The target is an FeS assembly SUF system protein from Bacteroidota.

Target sequence: METDEDALAEVVIDKIKLVYDPEIPLNVYDLGLIYRVDINNYDVAITMTLTNPACPSGSEIAGAVKRVIEDIPGVRSTTVRVTFDPPYSPEMMSDAARLELGLL

Starting binder sequence, the first parent sequence: SFDISGYSPSQQKLFRQLARWTRAFARKAKAEGLSEKERIEKFEYNLRIMRRLFAMLPPEGIEELMREIFREEGVLN

The two are predicted to dock like this:
């Protein structure tokens, strides 16, 4: 049996996969932008990055991540922190993302 | 040919990864039987994506390496 936190984490990840990069045809989770998903008593904290610090869509992407999680029934709070430590690396892309781009 | 030896070790690793991925794109484009106009458009599309993915690299270096590889694979010129 999954714990309540494990079940919520799966739903959170599924929701994050609905958020796409505005220029790359990949969702932000498979792109490797999500560093941590922390869940404590239905408080969700996301640590994520962007492909570069000067990304003009950065606040919009982070906002979209926050909004899709807030829509999950039972979530009390959602925080999204953007960091560049470590900086993004294309190696962070999932195998699914690499396949979609034709790299596998 | 494009020389990466003057970049930092972390940048050199990224340029080598860019080269591997660009060669895969070029070989896929070659196999598609594209017109010259379509090959140029494909290169420009892939360049835009690679510049976004490898944004920590100088964009001029990304373009130079990708053009070299697309030429080597017979997709440009």
């Amino acid at each position: 049996m999954e714990t309540d936190e494990d079940a919520l984490a799966e739903v959170v990840i599924d929701k994050i996969k609905l958020v796409y990069d505005p220029e790359i045809p990949l969702n932000v989770y498979d792109l490797g932008l999500i560093y941590r998903v922390d869940i404590n008593n239905y408080d969700v904290a996301i640590t994520m990055t962007l492909t570069n610090p000067a990304c003009p869509s950065g606040s919009e992407i982070a906002g979209a991540v926050k909004r899709v999680i807030e829509d999950i029934p039972g979530v009390r709070s959602t925080t999204v922190r953007v960091t560049f430590d470590p900086p993004y690396s294309p190696e962070m892309m999932s195998d699914a993302a690499r396949l979609e781009l034709g790299l596998l | 040919s494009f020389d990466i030896s003057g970049y930092s070790p972390s940048q050199q690793k990224l340029f080598r990864q860019l080269a591997r991925w660009t060669r895969a794109f070029a070989r896929k484009a070659k196999a598609e039987g594209l017109s010259e106009k379509e090959r140029i458009e494909k290169f420009e599309y892939n360049l835009r994506i690679m510049r976004r993915l490898f944004a920590m690299l100088p964009p001029e270096g990304i373009e130079e390496l990708m053009r070299e590889i697309f030429r080597e694979e017979g997709v440009l010129n």

Every structure here, and every effect on binding, is computed: a structure prediction model scored the interfaces, and nothing was measured.

## K13L

Problem: Could K13L, on helix 1, be predicted to cost the binder some of its grip on the target?

Solution: Yes, the predicted grip loosens greatly. In the parent sequence, K13 makes only marginal contact with the target's E91. With leucine there, the model no longer settles on a confident placement of the binder. Lysine carries a positive charge that suits a nearby glutamate, and leucine has none to offer, which may be part of the reason. So slight a contact hardly accounts for so large a drop, though. The parent sequence keeps K13.

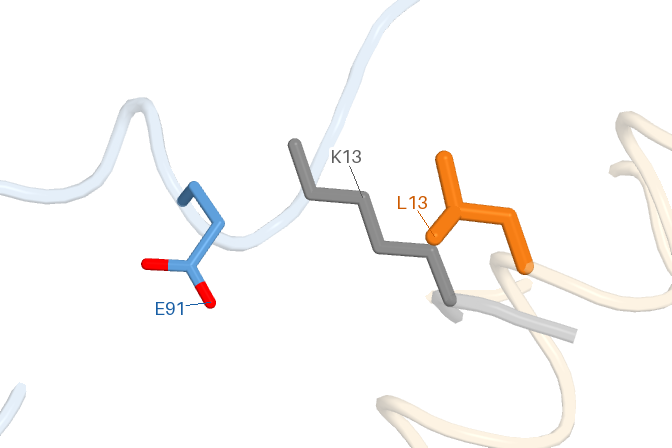
Close-up of K13L beside the target's E91, with the old side chain in gray, the new one in orange and the target in blue. Dashes in these pictures mark polar contacts in a single prediction; only those that persist from model to model count as bonds in the text.

## W21F

Problem: Evaluate the predicted effect of W21F, also on helix 1, on the affinity of the binder for the target.

Solution: No discernible effect on predicted affinity. W21 lies against the target's P90, M93 and L103, and F21 rests on the same three residues. Phenylalanine is smaller than tryptophan but still aromatic and nonpolar, and that is probably enough for this greasy patch. With no gain to carry forward, the parent sequence retains W21.

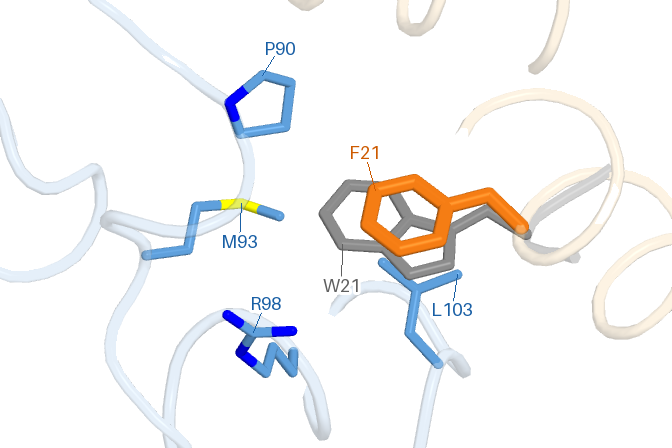
Close-up of W21F with the target's P90, M93, R98 and L103.

## F54Q

Problem: Is predicted binding to the target diminished in the F54Q variant, where the replacement falls in a loop?

Solution: Yes, it is greatly diminished. F54 sits against the target's P90 in the parent sequence. Once glutamine takes its place, the predicted pose loses its confidence, so no new contact can be trusted. A likely reason is polarity: glutamine's amide would rather be in water than pressed against a proline, whereas phenylalanine's ring is at home there. F54 stays.

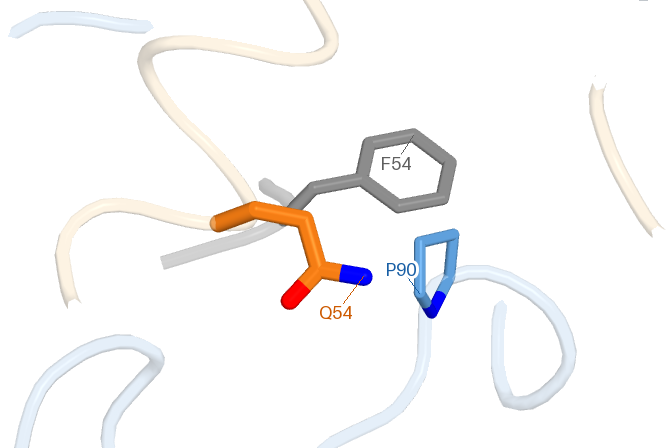
Close-up of F54Q beside the target's P90.

## L53E

Problem: Does L53E, on helix 2, give this binder better predicted affinity for the target than the parent sequence has?

Solution: No, far poorer predicted affinity. L53 nestles against I24 and M93 of the target, both nonpolar. Glutamate brings a negative charge to that spot, and the model finds no placement it is sure of. The inference is simple: a charge shut in among oily side chains gives up its water and gets little in return. The parent sequence is unchanged.

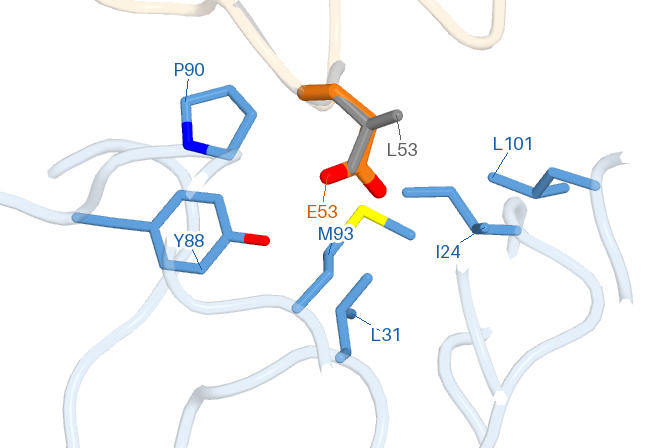
Close-up of L53E, the variant laid onto the earlier design's pose, with the target's I24, L31, Y88, P90, M93 and L101.

## W21A

Problem: Could W21A cost the binder some of its predicted grip on the target?

Solution: Yes, the predicted grip loosens. A21 merely grazes the target's L103, and the contacts with P90 and M93 are gone. The binder finds some compensation nearby: F25 now touches G102, the side chain of K28 hydrogen-bonds to the backbone of L104, and M50 reaches L103. These gains evidently don't make up the loss. Alanine is probably just too small to cover the surface that the tryptophan covered. W21 remains.

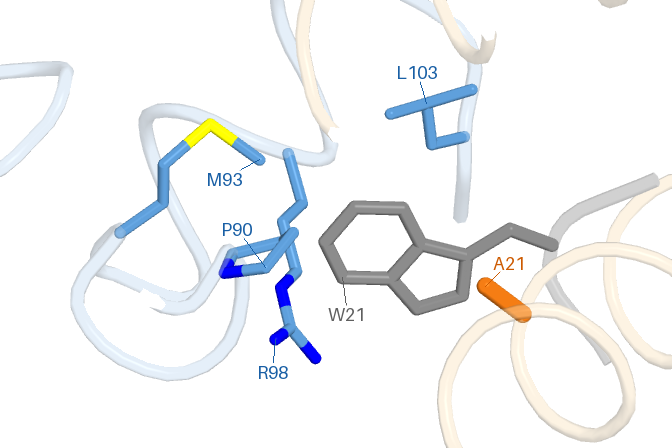
Close-up of W21A with the target's P90, M93, R98 and L103.

## A24V

Problem: Evaluate the predicted effect of A24V, on helix 1, on the affinity of the binder for the target.

Solution: Predicted affinity increases. A24 has no steady contact with the target. V24 makes light contact with G102 and L103, and the side chain of K28 gains a hydrogen bond to the backbone of G102. Valine's extra nonpolar bulk probably helps next to L103, although the new touches are slight for a clear improvement. The replacement is carried forward, so the parent sequence now contains V24.

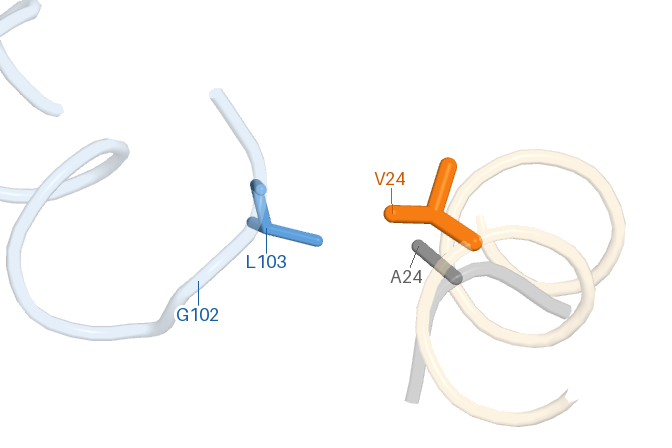
Close-up of A24V with the target's G102 and L103.

## W21I

Problem: Is predicted binding to the target diminished in the W21I variant?

Solution: Yes, severely. Where W21 covers P90, M93 and L103, isoleucine leaves the model without a confident pose. Isoleucine is nonpolar, so greasiness alone can't be what this position asks for. Phenylalanine held its ground here, which suggests that an aromatic ring matters. Yet the contacts don't say why isoleucine fares worse than the smaller alanine did. The parent sequence keeps its tryptophan.

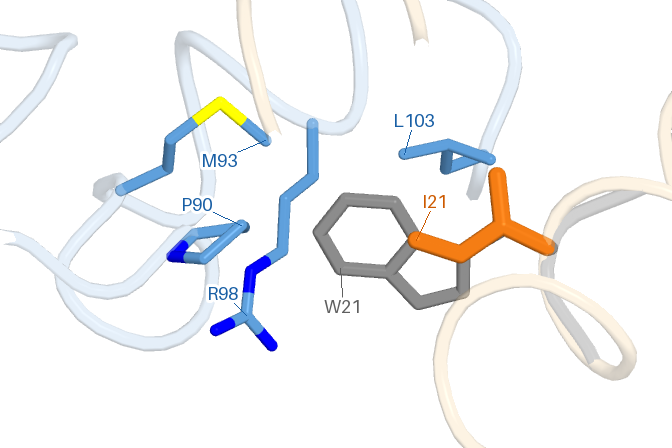
Close-up of W21I, the variant laid onto the earlier design's pose, with the target's P90, M93, R98 and L103.

## L53K

Problem: Does L53K give this binder better predicted affinity for the target than the parent sequence has?

Solution: No, far poorer predicted affinity. This is the position where glutamate failed, and lysine tests the opposite charge. The result is the same: the contacts of L53 with I24 and M93 give way to a pose the model can't vouch for. Since either sign of charge does such harm, the trouble is probably charge itself in a nonpolar setting, not repulsion from one particular neighbor. L53 stays.

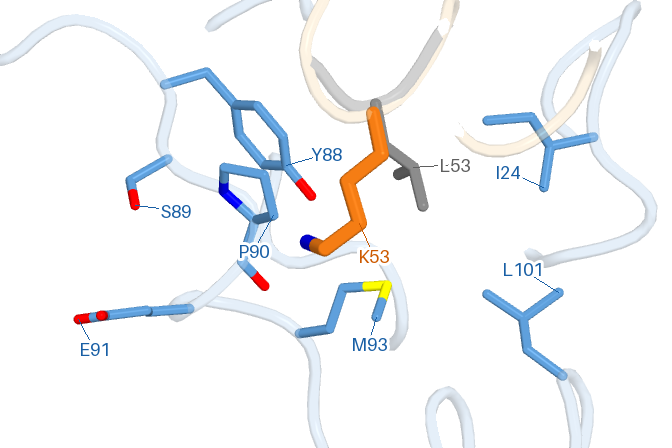
Close-up of L53K, the variant laid onto the earlier design's pose, with the target's I24, Y88, S89, P90, E91, M93 and L101.

## F54Y, with V24 in the parent

Problem: Could F54Y cost the binder some of its predicted grip on the target?

Solution: Yes, and a great deal of it. Tyrosine is phenylalanine plus one hydroxyl group, so we might expect it to sit against P90 just as F54 does. Instead, the confident pose disappears. The added polar group may be unwelcome in this spot, but with no reliable pose to inspect, that remains a guess. F54 is retained.

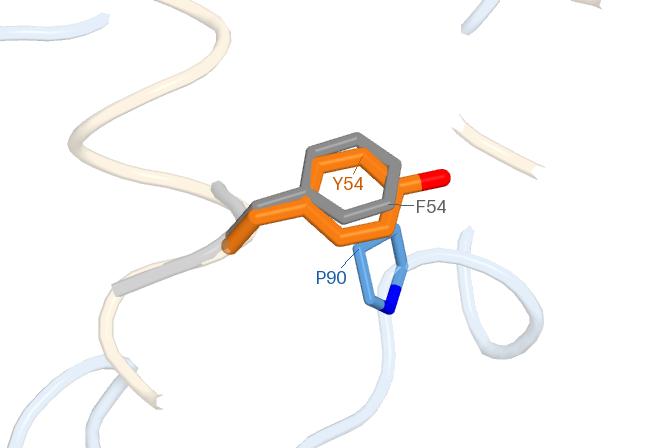
Close-up of F54Y beside the target's P90.

## A55T

Problem: Evaluate the predicted effect of A55T, in the loop just after F54, on the affinity of the binder for the target.

Solution: Predicted affinity decreases. On paper the variant looks well supplied. The side chain of T55 hydrogen-bonds to the backbone of the target's T51 and still touches N52, where A55 rests against both residues. Elsewhere R20 forms a salt bridge with E91, and V24 sits more firmly on L103. The contacts therefore don't explain the loss, a reminder that a longer list of interactions need not mean a better predicted binder. A55 stays.

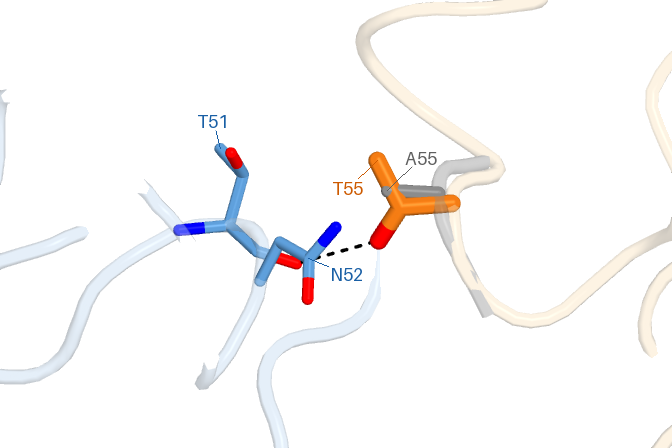
Close-up of A55T with the target's T51 and N52.

## M66V

Problem: Is predicted binding to the target diminished in the M66V variant, whose replacement lies on helix 3?

Solution: No; it is enhanced. Neither M66 nor V66 has a steady contact with the target, so any benefit must be indirect. Other residues do shift: W21 now also reaches R98, and V24 rests on L103 and L104, while K28 loses its hydrogen bond to the backbone of G102. How a change on helix 3 leads to this, the contacts don't show. The replacement is adopted, and the parent sequence now carries both V24 and V66.

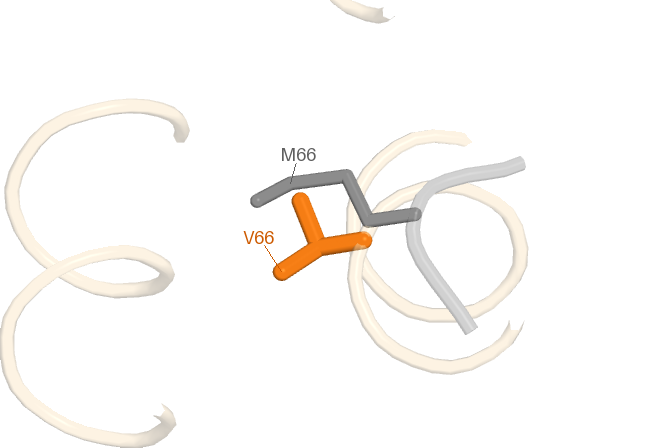
Close-up of M66V, with no target residue close enough to be drawn.

## W21D

Problem: Does W21D give this binder better predicted affinity for the target than the parent sequence has?

Solution: No, poorer predicted affinity. Aspartate does find a partner, forming a salt bridge with the target's R98, and it keeps touching L103. But the contacts with P90 and M93 vanish. So do two others: the hydrogen bond from Q17 to E91 and the packing of Y45 on P25. One well-placed charge pair probably can't replace the broad nonpolar cover that an aromatic side chain gives. W21 stays.

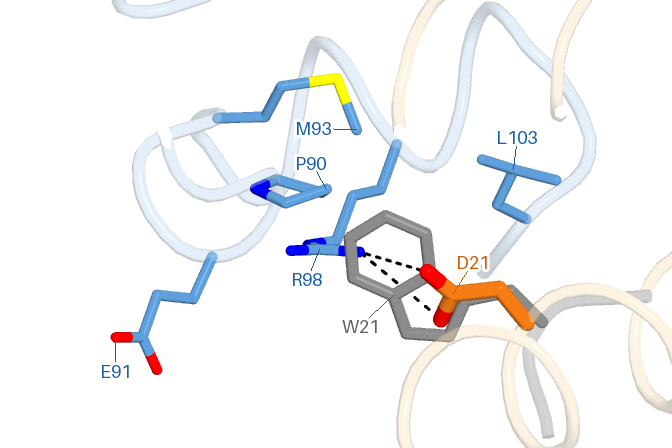
Close-up of W21D with the target's P90, E91, M93, R98 and L103.

## V24A

Problem: Could V24A cost the binder some of its predicted grip on the target?

Solution: Yes, the predicted grip loosens. This restores the original alanine while leaving V66 in place, so it tests the valine by itself. V24 rests on L103 and L104; A24 only skims them and G102. Losing nonpolar surface beside two leucines is the likely cause, and the valine appears to be worth having in this parent sequence as well as in the earlier one. V24 is kept.

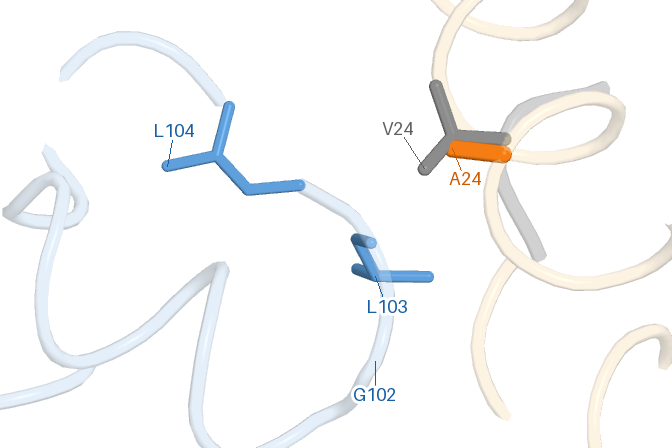
Close-up of V24A with the target's G102, L103 and L104.

## M50F

Problem: Evaluate the predicted effect of M50F, on helix 2, on the affinity of the binder for the target.

Solution: Predicted affinity falls sharply. F50 touches L103 just as M50 does, and I49 even picks up L101. The losses lie farther off: Q17 gives up its hydrogen bond to E91, V24 its contact with L104, and F25 its contact with G102. Phenylalanine is bulkier and more rigid than methionine, so it may push the neighboring contacts out of register. The parent sequence keeps M50.

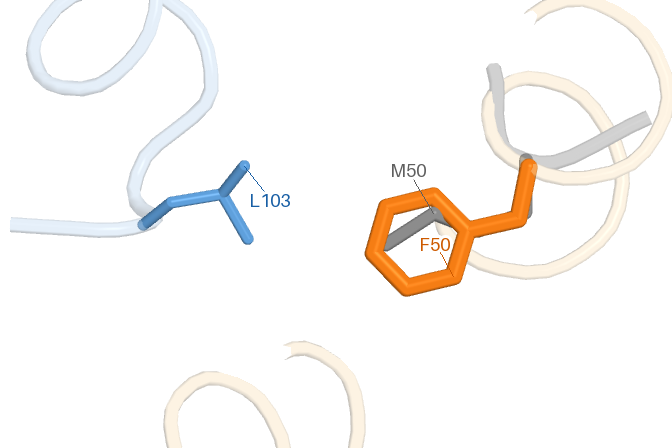
Close-up of M50F beside the target's L103.

## I49H

Problem: Is predicted binding to the target diminished in the I49H variant, one position earlier on helix 2?

Solution: Yes, greatly diminished. I49 sits against the target's I24, one nonpolar side chain on another. Histidine is polar, and with it the model offers no pose worth trusting. The mismatch in polarity is the probable reason. I49 remains.

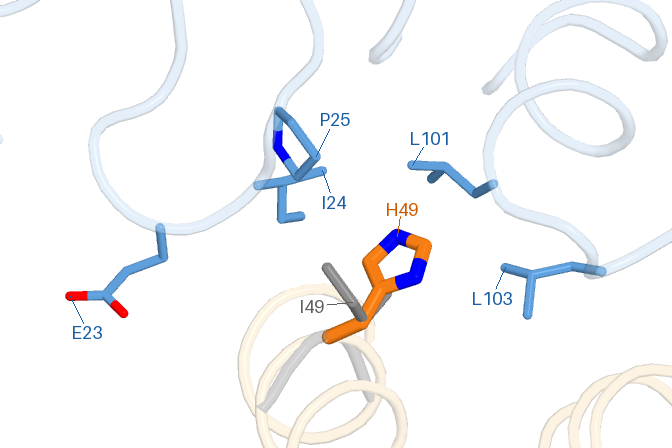
Close-up of I49H, the variant laid onto the earlier design's pose, with the target's E23, I24, P25, L101 and L103.

## F54Y, with V24 and V66 in the parent

Problem: Does F54Y give this binder better predicted affinity for the target than the present parent sequence has?

Solution: No, far poorer predicted affinity, as in the earlier parent. This time there are contacts to examine. Y54 still rests on P90, L53 joins it there, and R20 forms a salt bridge with E91. However, W21 loses both P90 and M93. The tyrosine may thus do its damage by disturbing its neighbors, though the contacts can't prove it. F54 stays.

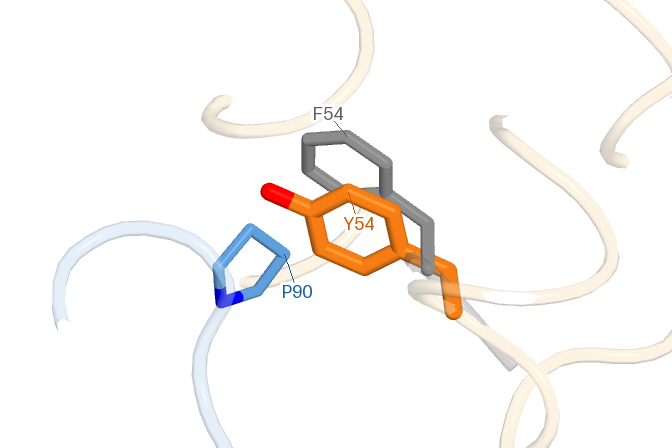
Close-up of F54Y beside the target's P90.

## R48K

Problem: Could R48K, on helix 2, cost the binder some of its predicted grip on the target?

Solution: No, the predicted grip stays as before. R48 only brushes the target's E23. K48 settles against it, and its side chain hydrogen-bonds to E23's backbone; I49 also gains L101. Both side chains are positively charged and so suit a glutamate, which may be why the exchange is neutral. The extra contacts bring no visible benefit, and R48 is retained.

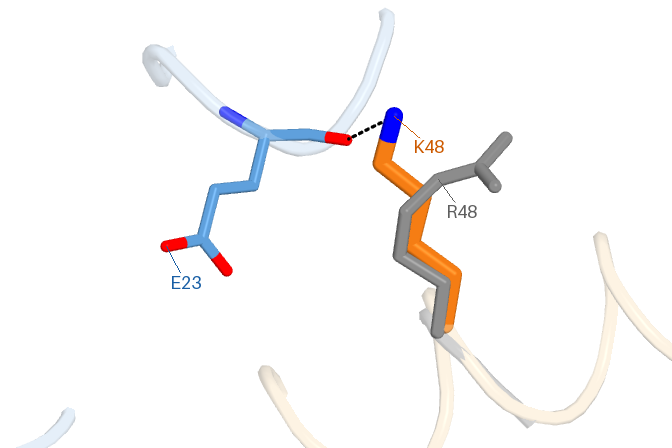
Close-up of R48K beside the target's E23.

## M50E

Problem: Evaluate the predicted effect of M50E on the affinity of the binder for the target.

Solution: Predicted affinity drops steeply. M50 rests on L103, and glutamate in its place leaves no confident pose. A negative charge facing a leucine is a poor match, the likely reason here as it was for glutamate at position 53. M50 stays.

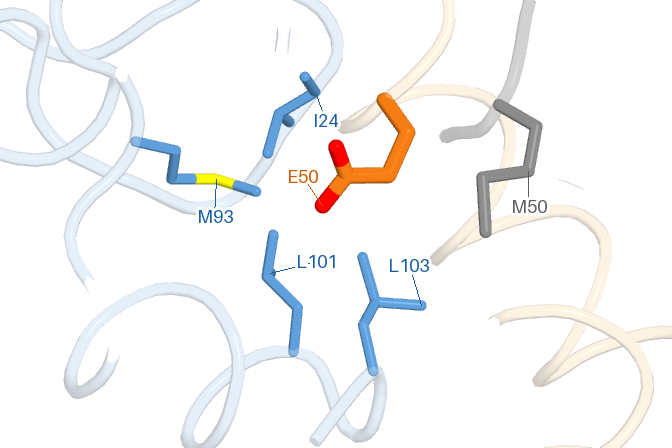
Close-up of M50E, the variant laid onto the earlier design's pose, with the target's I24, M93, L101 and L103.

## R52M

Problem: Is predicted binding to the target diminished in the R52M variant, on helix 2?

Solution: Yes, diminished. M52 keeps much of what R52 has: contact with E23 and I24, and the hydrogen bond from its own backbone to T51. What disappears is the salt bridge with the target's D21. Methionine is uncharged and can't form one, so that lost charge pair is the natural suspect. R52 stays.

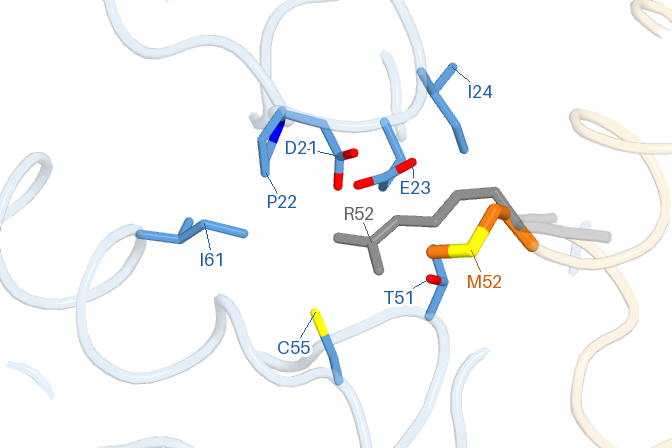
Close-up of R52M with the target's D21, P22, E23, I24, T51, C55 and I61.

## What this target wants from a binder

The best design overall is the starting sequence with two replacements, A24V and M66V. Its predicted affinity is far better than the start's, and its predicted interface is confident.

Final binder sequence: SFDISGYSPSQQKLFRQLARWTRVFARKAKAEGLSEKERIEKFEYNLRIMRRLFAMLPPEGIEELVREIFREEGVLN

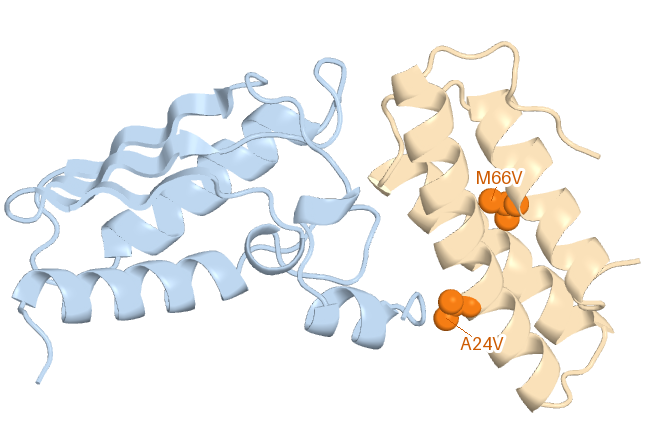
The whole final complex, with the target in pale blue, the binder in pale orange and the side chains that differ from the start as orange spheres.

The predictions favor a nonpolar core with charges at its edge. At position 21, against P90, M93 and L103, they favor an aromatic side chain: tryptophan and phenylalanine do equally well, while alanine, isoleucine and aspartate all lose ground. Position 54, against P90, wants phenylalanine itself; even tyrosine fails in two parent sequences. Leucine at 53, isoleucine at 49 and methionine at 50 meet I24, M93 and L103, and every replacement tried there does great harm, whether charged, polar or, at 50, merely bulkier. Valine at 24 beats alanine beside the target's final leucines.

Around this core, the predictions favor positive charge where the target is acidic. Arginine at 52 pairs with D21, either arginine or lysine serves at 48 near E23, and lysine at 13 is better left alone, though its contact with E91 is slight. At 55, alanine is preferred to threonine for reasons the contacts don't reveal.

What to avoid, then, is charge or polarity set against the nonpolar patch, and trust in contact lists alone, since several variants gain interactions and still fare worse. M66V adds the converse: a residue that never steadily touches the target can still improve the predicted binding.